# Single-residue replacements in a minibinder against the helicase loader

The target is the helicase loader: MTPPIRDTAKAVLRRAAGADNRFAERGVTSEMVDAWAAILDGKVWHDGALDAVSHHYRTSRFSVMPADVVDYCQRQPVWACRERAAIWLDSLTEAELHKISTYSGLPMPDPTFDVRDIRNYAANLVRHLRTWAIAEREAILDGILATRYEVNR

The starting binder is: MPLSKEELKEKLKEFLKNPIEVKASEFFFVAGSMAMQPNSKKEGIKFLDEEEEEVKKNGDPDDEDTIAALALIELARFIVKGTRDF

Predicted structure:
């Protein structure tokens, strides 16, 4: 179960306030929660974001910023957990869809459309791959966790 | 073992010799692998520009093989330009 991003932002700020009197003295306002939620949305998952706060205060005397949470979460291996893999999968651009097969170990299906139609070929291929990724989302996520692909090989 | 940079270039050249018969999945994998090479974006684009010039120089612009080869080069360029560096 994936909590709404606003709940994650609130939990992050409450943990920061527990570790950092600068947050505790200001209090955690609705406006702060909304601002943090907007920054974190689509880039972090609940447990990873909370771990980021703990990690930050282990290594820094500065107050945590939302960018610290995003950076920590984005540095985790794509296969670290299912939520991490999902954020990565959803972050891929049209040009990056080739990564799905590499990271998941699943072969992408070949399309049947004609390469000679220059105007439509790239768009049709992108549409084909996005349709496949939607239909096979759970298998792709399972494959990412099993494959454990390492970037610099 | 992963394919070397030179092996990827050679596979792309082979695809361009017979472009209508190329499977999209194989082409996409090779172009994607080229895009994933470290510090290789500029070299990859230069290679594709050179291949494009060769196809235009040697090919009949109304021939289906020429048209398909240029389409594959544009797809590879899209992938190489658009894949974020690591």
């Amino acid at each position: 179960m994936t909590p709404p991003i606003r709940d994650t932002a609130k939990a992050v700020l409450r943990r920061a306030a527990g570790a950092d009197n600068r947050f505790a003295e200001r209090g955690v306002t609705s406006e702060m929660v909304d601002a943090w939620a907007a920054i974190l949305d689509g880039k972090v998952w609940h447990d990873g974001a909370l771990d980021a706060v703990s990690h930050h205060y282990r290594t820094s005397r500065f107050s945590v910023m939302p960018a610290d949470v995003v950076d920590y979460c984005q540095r985790q291996p794509v296969w670290a957990c299912r939520e991490r893999a999902a954020i990565w999968l959803d972050s891929l651009t049209e040009a990056e869809l080739h990564k799905i097969s590499t990271y998941s170990g699943l072969p992408m299906p070949d399309p049947t459309f004609d390469v000679r139609d220059i105007r439509n070929y790239a768009a049709n291929l992108v549409r084909h791959l996005r349709t496949w990724a939607i239909a096979e989302r759970e298998a792709i996520l399972d494959g990412i966790l099993a494959t454990r692909y390492e970037v610099n090989r | 073992m992963p394919l070397s940079k030179e092996e990827l270039k050679e596979k792309l050249k082979e695809f361009l010799k017979n472009p209508i018969e190329v499977k999209a999945s194989e082409f996409f994998f090779v172009a994607g692998s080229m895009a994933m090479q470290p510090n290789s974006k500029k070299e990859g684009i230069k290679f594709l520009d050179e291949e494009e010039e060769e196809v235009k120089k040697n090919g009949d612009p109304d021939d289906e093989d020429t048209i398909a080869a240029l389409a594959l080069i544009e797809l590879a360029r899209f992938i190489v330009k658009g894949t974020r560096d690591f």

All structures and binding outcomes here are computed predictions, not measurements.

## Ser25→Arg

The first design makes the replacement Ser25→Arg, and its predicted hold on the target is far looser. In the starting binder, Ser25 of helix 2 rests against target Met108 and hydrogen-bonds to target Asp110 through both backbone and side chain. With arginine, no reliable pose emerges. Its charge could complement an aspartate, so the likelier problem is bulk. The starting binder remains the template, the best design so far, on which the next replacement is made.

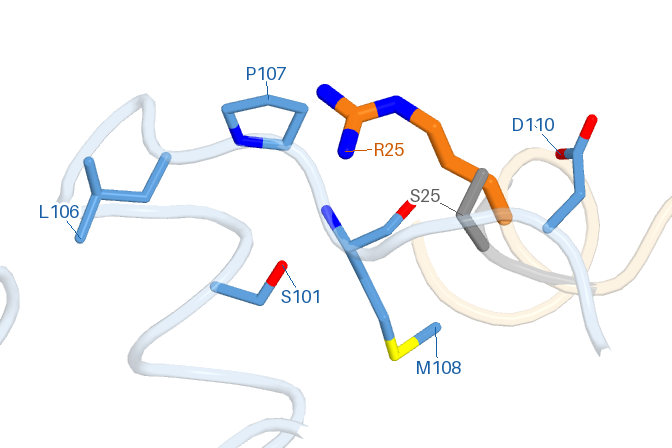
Ser25→Arg, with the old side chain in gray, the new in orange, and target residues including Met108 and Asp110 in blue. These views use one predicted model apiece and draw its polar contacts as dashes; the text goes by what most predictions agree on, which may be fewer bonds.

## Ala24→Ser

If the template is edited by Ala24→Ser, it is expected to bind about as strongly. This helix 2 position keeps its backbone hydrogen bond to target Asp110. Serine gives up packing against target Pro111, but hydrogen-bonds to target Tyr121 and touches target Leu125. The exchange appears to balance out, and alanine stays.

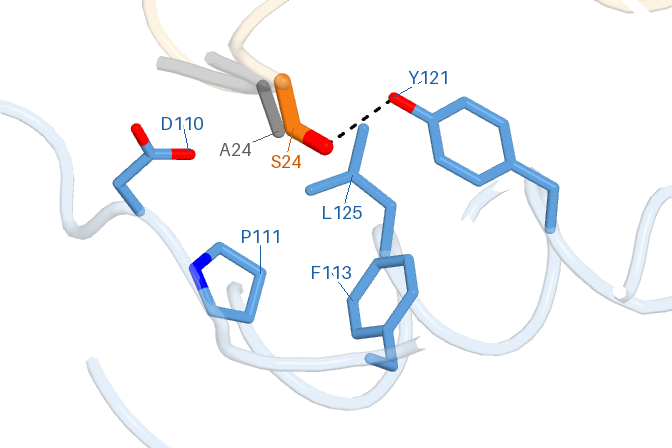
Ala24→Ser among target Asp110, Pro111, Tyr121 and Leu125.

## Gly82→Val

In predicted binding, the Gly82→Val design is severely impaired. Gly82, at the end of binder helix 4, only grazes target Thr93, Ala95 and Glu96, yet the valine design cannot be placed with confidence. A branched side chain may crowd this close approach, or resist a backbone conformation that glycine adopts easily.

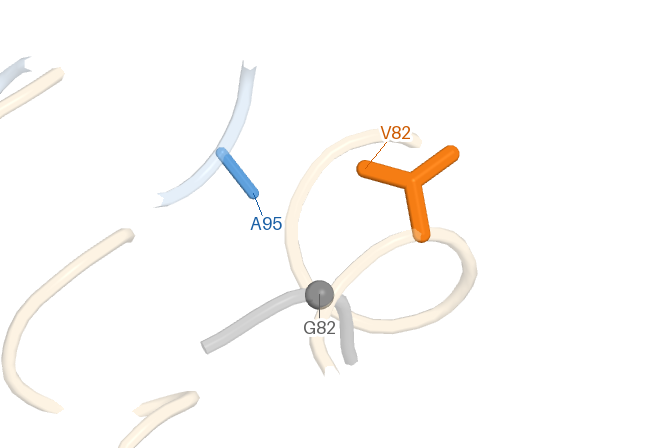
Gly82→Val beside target Ala95.

## Arg84→Leu

The computed effect of Arg84→Leu on binding is strongly detrimental. From the binder's terminal loop, Arg84 forms a salt bridge with target Glu96 and a hydrogen bond to the backbone of target Ser91. Leucine preserves the packing and backbone hydrogen bond with Glu96, but its hydrocarbon side chain can make neither polar link, which probably explains the loss.

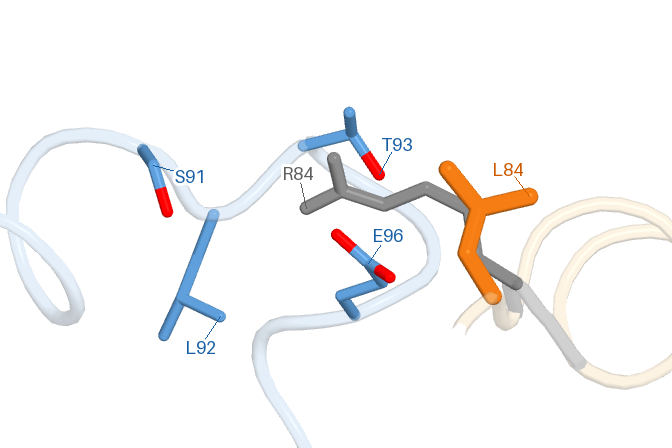
Arg84→Leu near target Ser91 and Glu96.

## Phe78→Glu

With Phe78→Glu, the modelled hold on the target is much looser. The ring of Phe78, on binder helix 4, lies against target Glu94 and Ala95, whereas glutamate scarcely reaches Ala95. Binder Leu75 gains a contact with target Ala122, but this does not compensate. Lost aromatic packing and a negative charge near target Glu94 are both plausible causes.

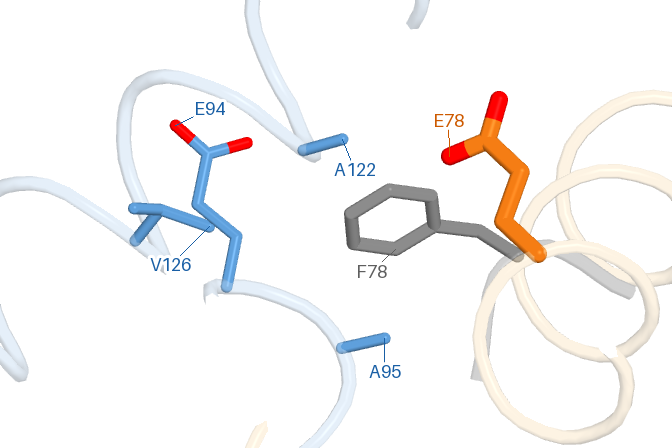
Phe78→Glu with target Glu94, Ala95, Ala122 and Val126.

## Thr83→Phe

A binder carrying Thr83→Phe is predicted to bind far less strongly. Thr83, in the loop after helix 4, hydrogen-bonds to target His98. Phenylalanine lacks the hydroxyl for that bond and needs much more room. Either could matter, and without a dependable pose for this design the two cannot be separated.

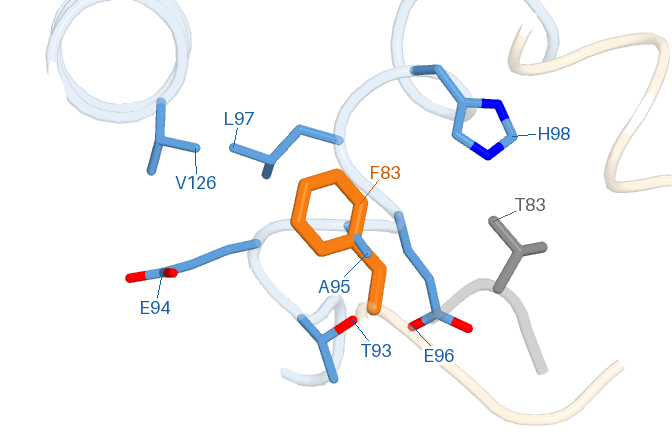
Thr83→Phe laid onto the earlier design's pose, near target Ala95, Glu96 and His98.

## Lys23→Gln

As for predicted binding, the Lys23→Gln design is essentially unchanged. Lysine in this binder loop only brushes target Asp110, while glutamine settles against it. The lysine makes no salt bridge there, which may be why its charge is dispensable. The starting binder is still the template.

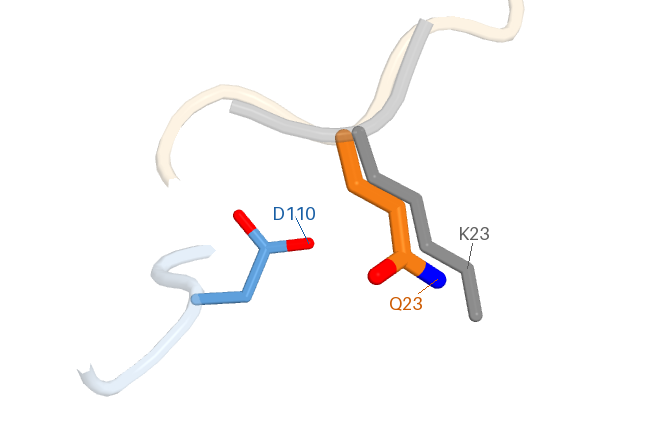
Lys23→Gln next to target Asp110.

## Glu64→Asp

The predicted effect of Glu64→Asp on binding is favorable. Glu64, on binder helix 4, lies against target Arg116 and forms a salt bridge with it. Aspartate, one methylene shorter, contacts target Ile118 instead. Binder Ile67, Leu72 and Leu75 gain packing with target Arg119, Tyr121 and Ala122, respectively, while binder Ile20, Phe28 and Ala71 lose theirs with target Arg116, Leu97 and Ile118. The shorter side chain may let helix 4 seat itself better, outweighing the lost salt bridge. This design becomes the template.

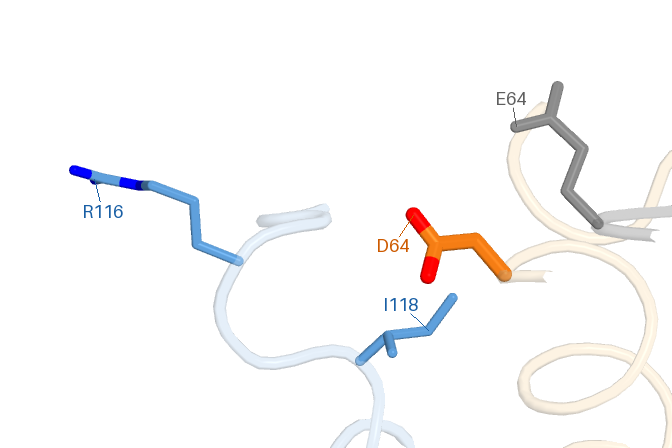
Glu64→Asp with target Arg116 and Ile118.

## Arg84→Asn

After Arg84→Asn, the binder's computed grip is looser. Asparagine retains the loop's backbone hydrogen bonds to target Glu96 and Lys99, still packs against Glu96, and hydrogen-bonds to it through the side chain. The salt bridge and the bond to target Ser91 disappear, however, suggesting that a short neutral amide only partly substitutes for arginine.

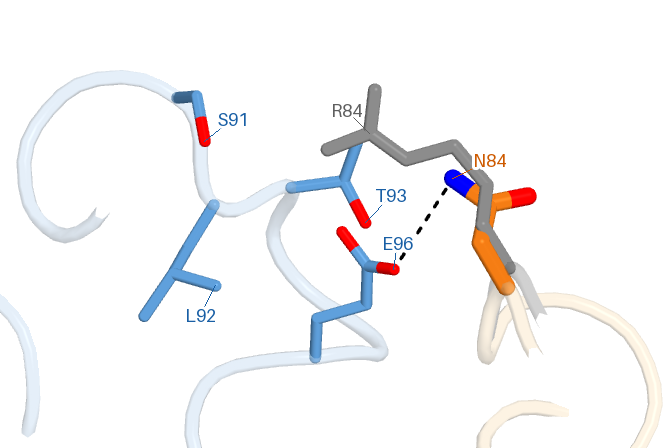
Arg84→Asn near target Ser91 and Glu96.

## Ser25→Gly

If the template receives Ser25→Gly, it is expected to bind much less strongly. Serine's two hydrogen bonds to target Asp110 give way to a design with no trustworthy pose. Glycine removes the hydroxyl and may also destabilize helix 2. Since arginine fares badly too, the position seems to need a side chain that is both small and polar.

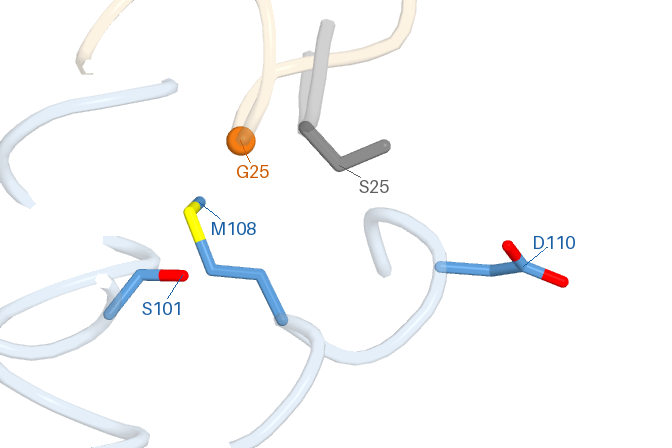
Ser25→Gly with target Ser101, Met108 and Asp110.

## Leu72→Ala

In modelled binding, the Leu72→Ala design is greatly impaired. Leu72 on binder helix 4 leans on target Tyr121, whereas alanine makes no lasting target contact. Binder Ala24 and Leu75 now meet that tyrosine, but binder Ala24 and Ser25 lose their backbone hydrogen bonds to target Asp110, and binder Ile67 leaves target Arg119. The leucine may therefore help position both helices.

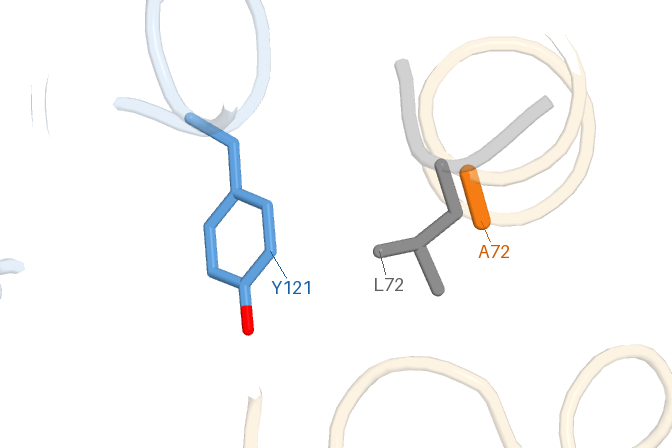
Leu72→Ala beside target Tyr121.

## Leu72→Arg

The effect of Leu72→Arg on binding is predicted to be highly detrimental. Arginine keeps the packing against target Tyr121 and adds a hydrogen bond to it, while binder Ile20, Ala24 and Phe28 gain contacts. Yet the same backbone bonds to target Asp110 and packing with target Arg119 are lost as with alanine. Reaching the tyrosine appears insufficient without leucine's nonpolar shape, and leucine stays.

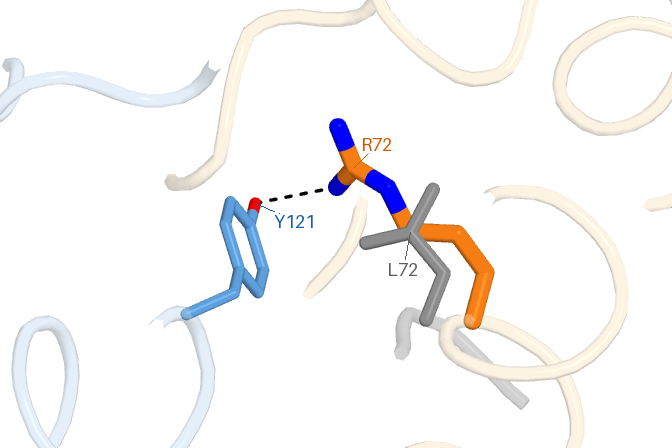
Leu72→Arg beside target Tyr121.

## Arg84→Leu in the Asp64 template

When Arg84→Leu is made in the template carrying Asp64, the predicted hold is far looser. Leucine now barely reaches target Glu96, and the salt bridge and hydrogen bonds involving target Ser91, Glu96 and Lys99 all vanish. Binder Ser25 regains contact with target Met108, to little apparent benefit. Arginine's polar links seem important with either acid at binder position 64.

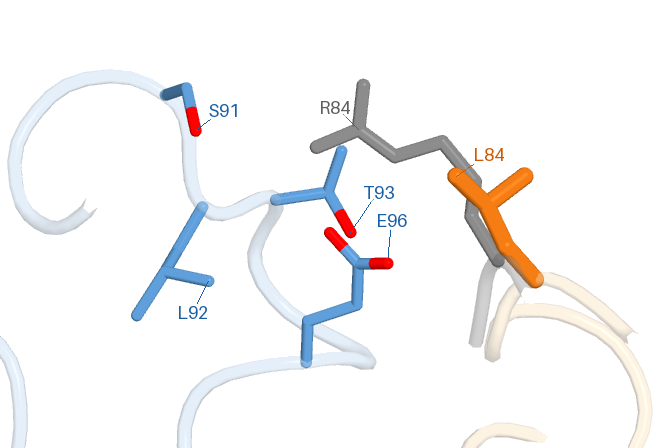
Arg84→Leu with target Ser91, Leu92, Thr93 and Glu96.

## Phe86→Asp

Edited by Phe86→Asp, the binder is expected to bind more strongly. In the template, this last residue of the chain only skims target Arg153. Aspartate forms a salt bridge with target Lys99, hydrogen-bonds to target Tyr103 and rests against target Val151. The gain plausibly comes from exchanging an underused ring for a carboxylate with two polar partners. This design becomes the template.

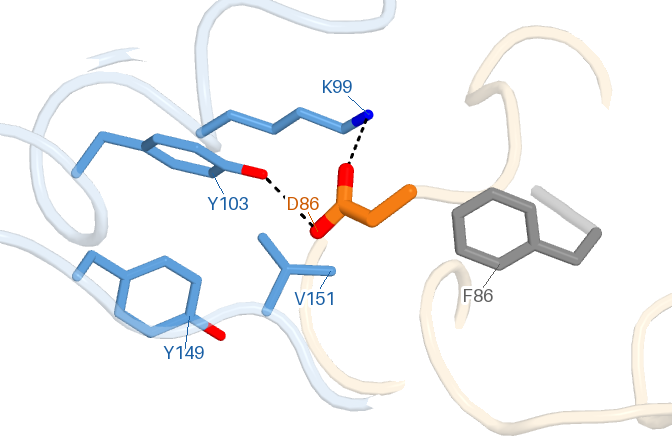
Phe86→Asp, with the old binder laid onto the new pose, near target Lys99, Tyr103 and Val151.

## Ile20→Trp

In terms of predicted binding, the Ile20→Trp design is impaired. Ile20, in the binder loop before helix 2, touches target Ile118. Tryptophan keeps that contact and adds target Val115, so the contacts do not explain the decline. Isoleucine is retained.

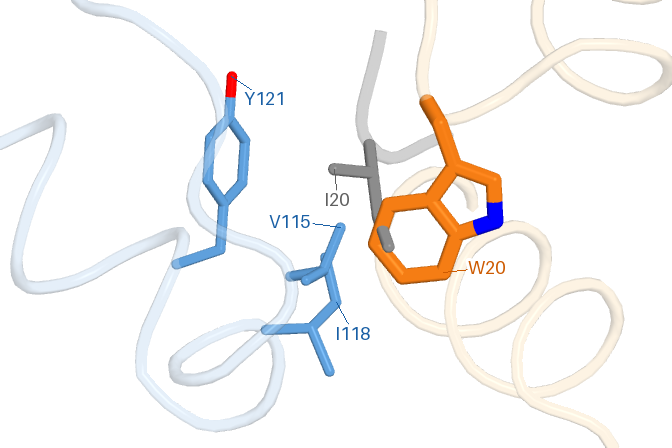
Ile20→Trp with target Val115, Ile118 and Tyr121.

## Ala24→Tyr

The modelled effect of Ala24→Tyr on binding is sharply detrimental. Tyrosine maintains packing with target Pro111 and reaches target Tyr121, but the backbone hydrogen bond to target Asp110 is lost. Binder Pro19 also loses its backbone bond to target Tyr121, and binder Ile20 and Asp64 part from target Ile118. Given that serine is tolerated here, the large ring probably wedges the surfaces apart. Alanine is kept.

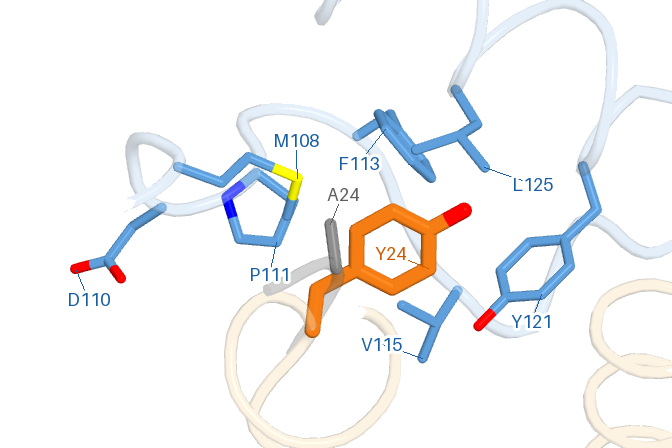
Ala24→Tyr among target Asp110, Pro111, Val115 and Tyr121.

## Glu64→Asp/Phe86→Asp and the target's preferences

The best design overall carries Glu64→Asp/Phe86→Asp. It has a confidently modelled interface and is predicted to bind far better than the starting binder.

Its sequence is: MPLSKEELKEKLKEFLKNPIEVKASEFFFVAGSMAMQPNSKKEGIKFLDEEEEEVKKNGDPDDDDTIAALALIELARFIVKGTRDD

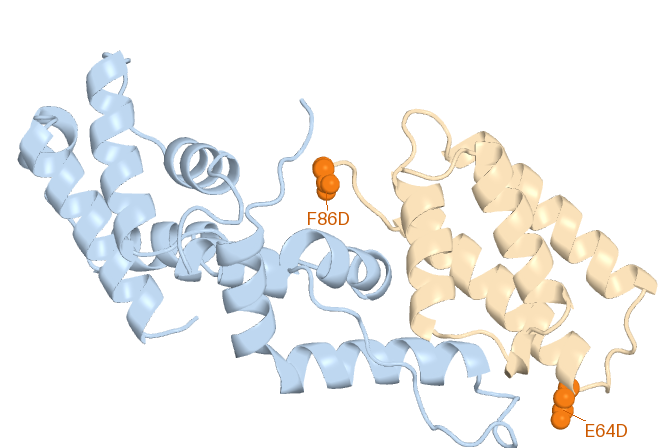
The whole final complex, with the target in pale blue, the binder in pale orange, and the Glu64→Asp/Phe86→Asp side chains as orange spheres.

On binder helix 2, the predictions favor small residues facing target Asp110: alanine or serine at position 24, and serine at 25. Binder Phe28 and Met36 pack around target His98, although no design tests their importance.

On binder helix 4, they favor aspartate over glutamate at 64, leucine at 72 against target Tyr121, phenylalanine at 78 against target Glu94 and Ala95, and glycine at 82. The binder's tail does best with polar side chains: Thr83 for target His98, Arg84 for target Ser91 and Glu96, and Asp86 for target Lys99 and Tyr103.

The predictions argue against added bulk at binder positions 20, 24, 25, 82 and 83, charge at 72 or 78, trimming Ser25 or Leu72, and neutralizing Arg84. They also disfavor new contacts that come at the cost of the backbone hydrogen bonds to target Asp110.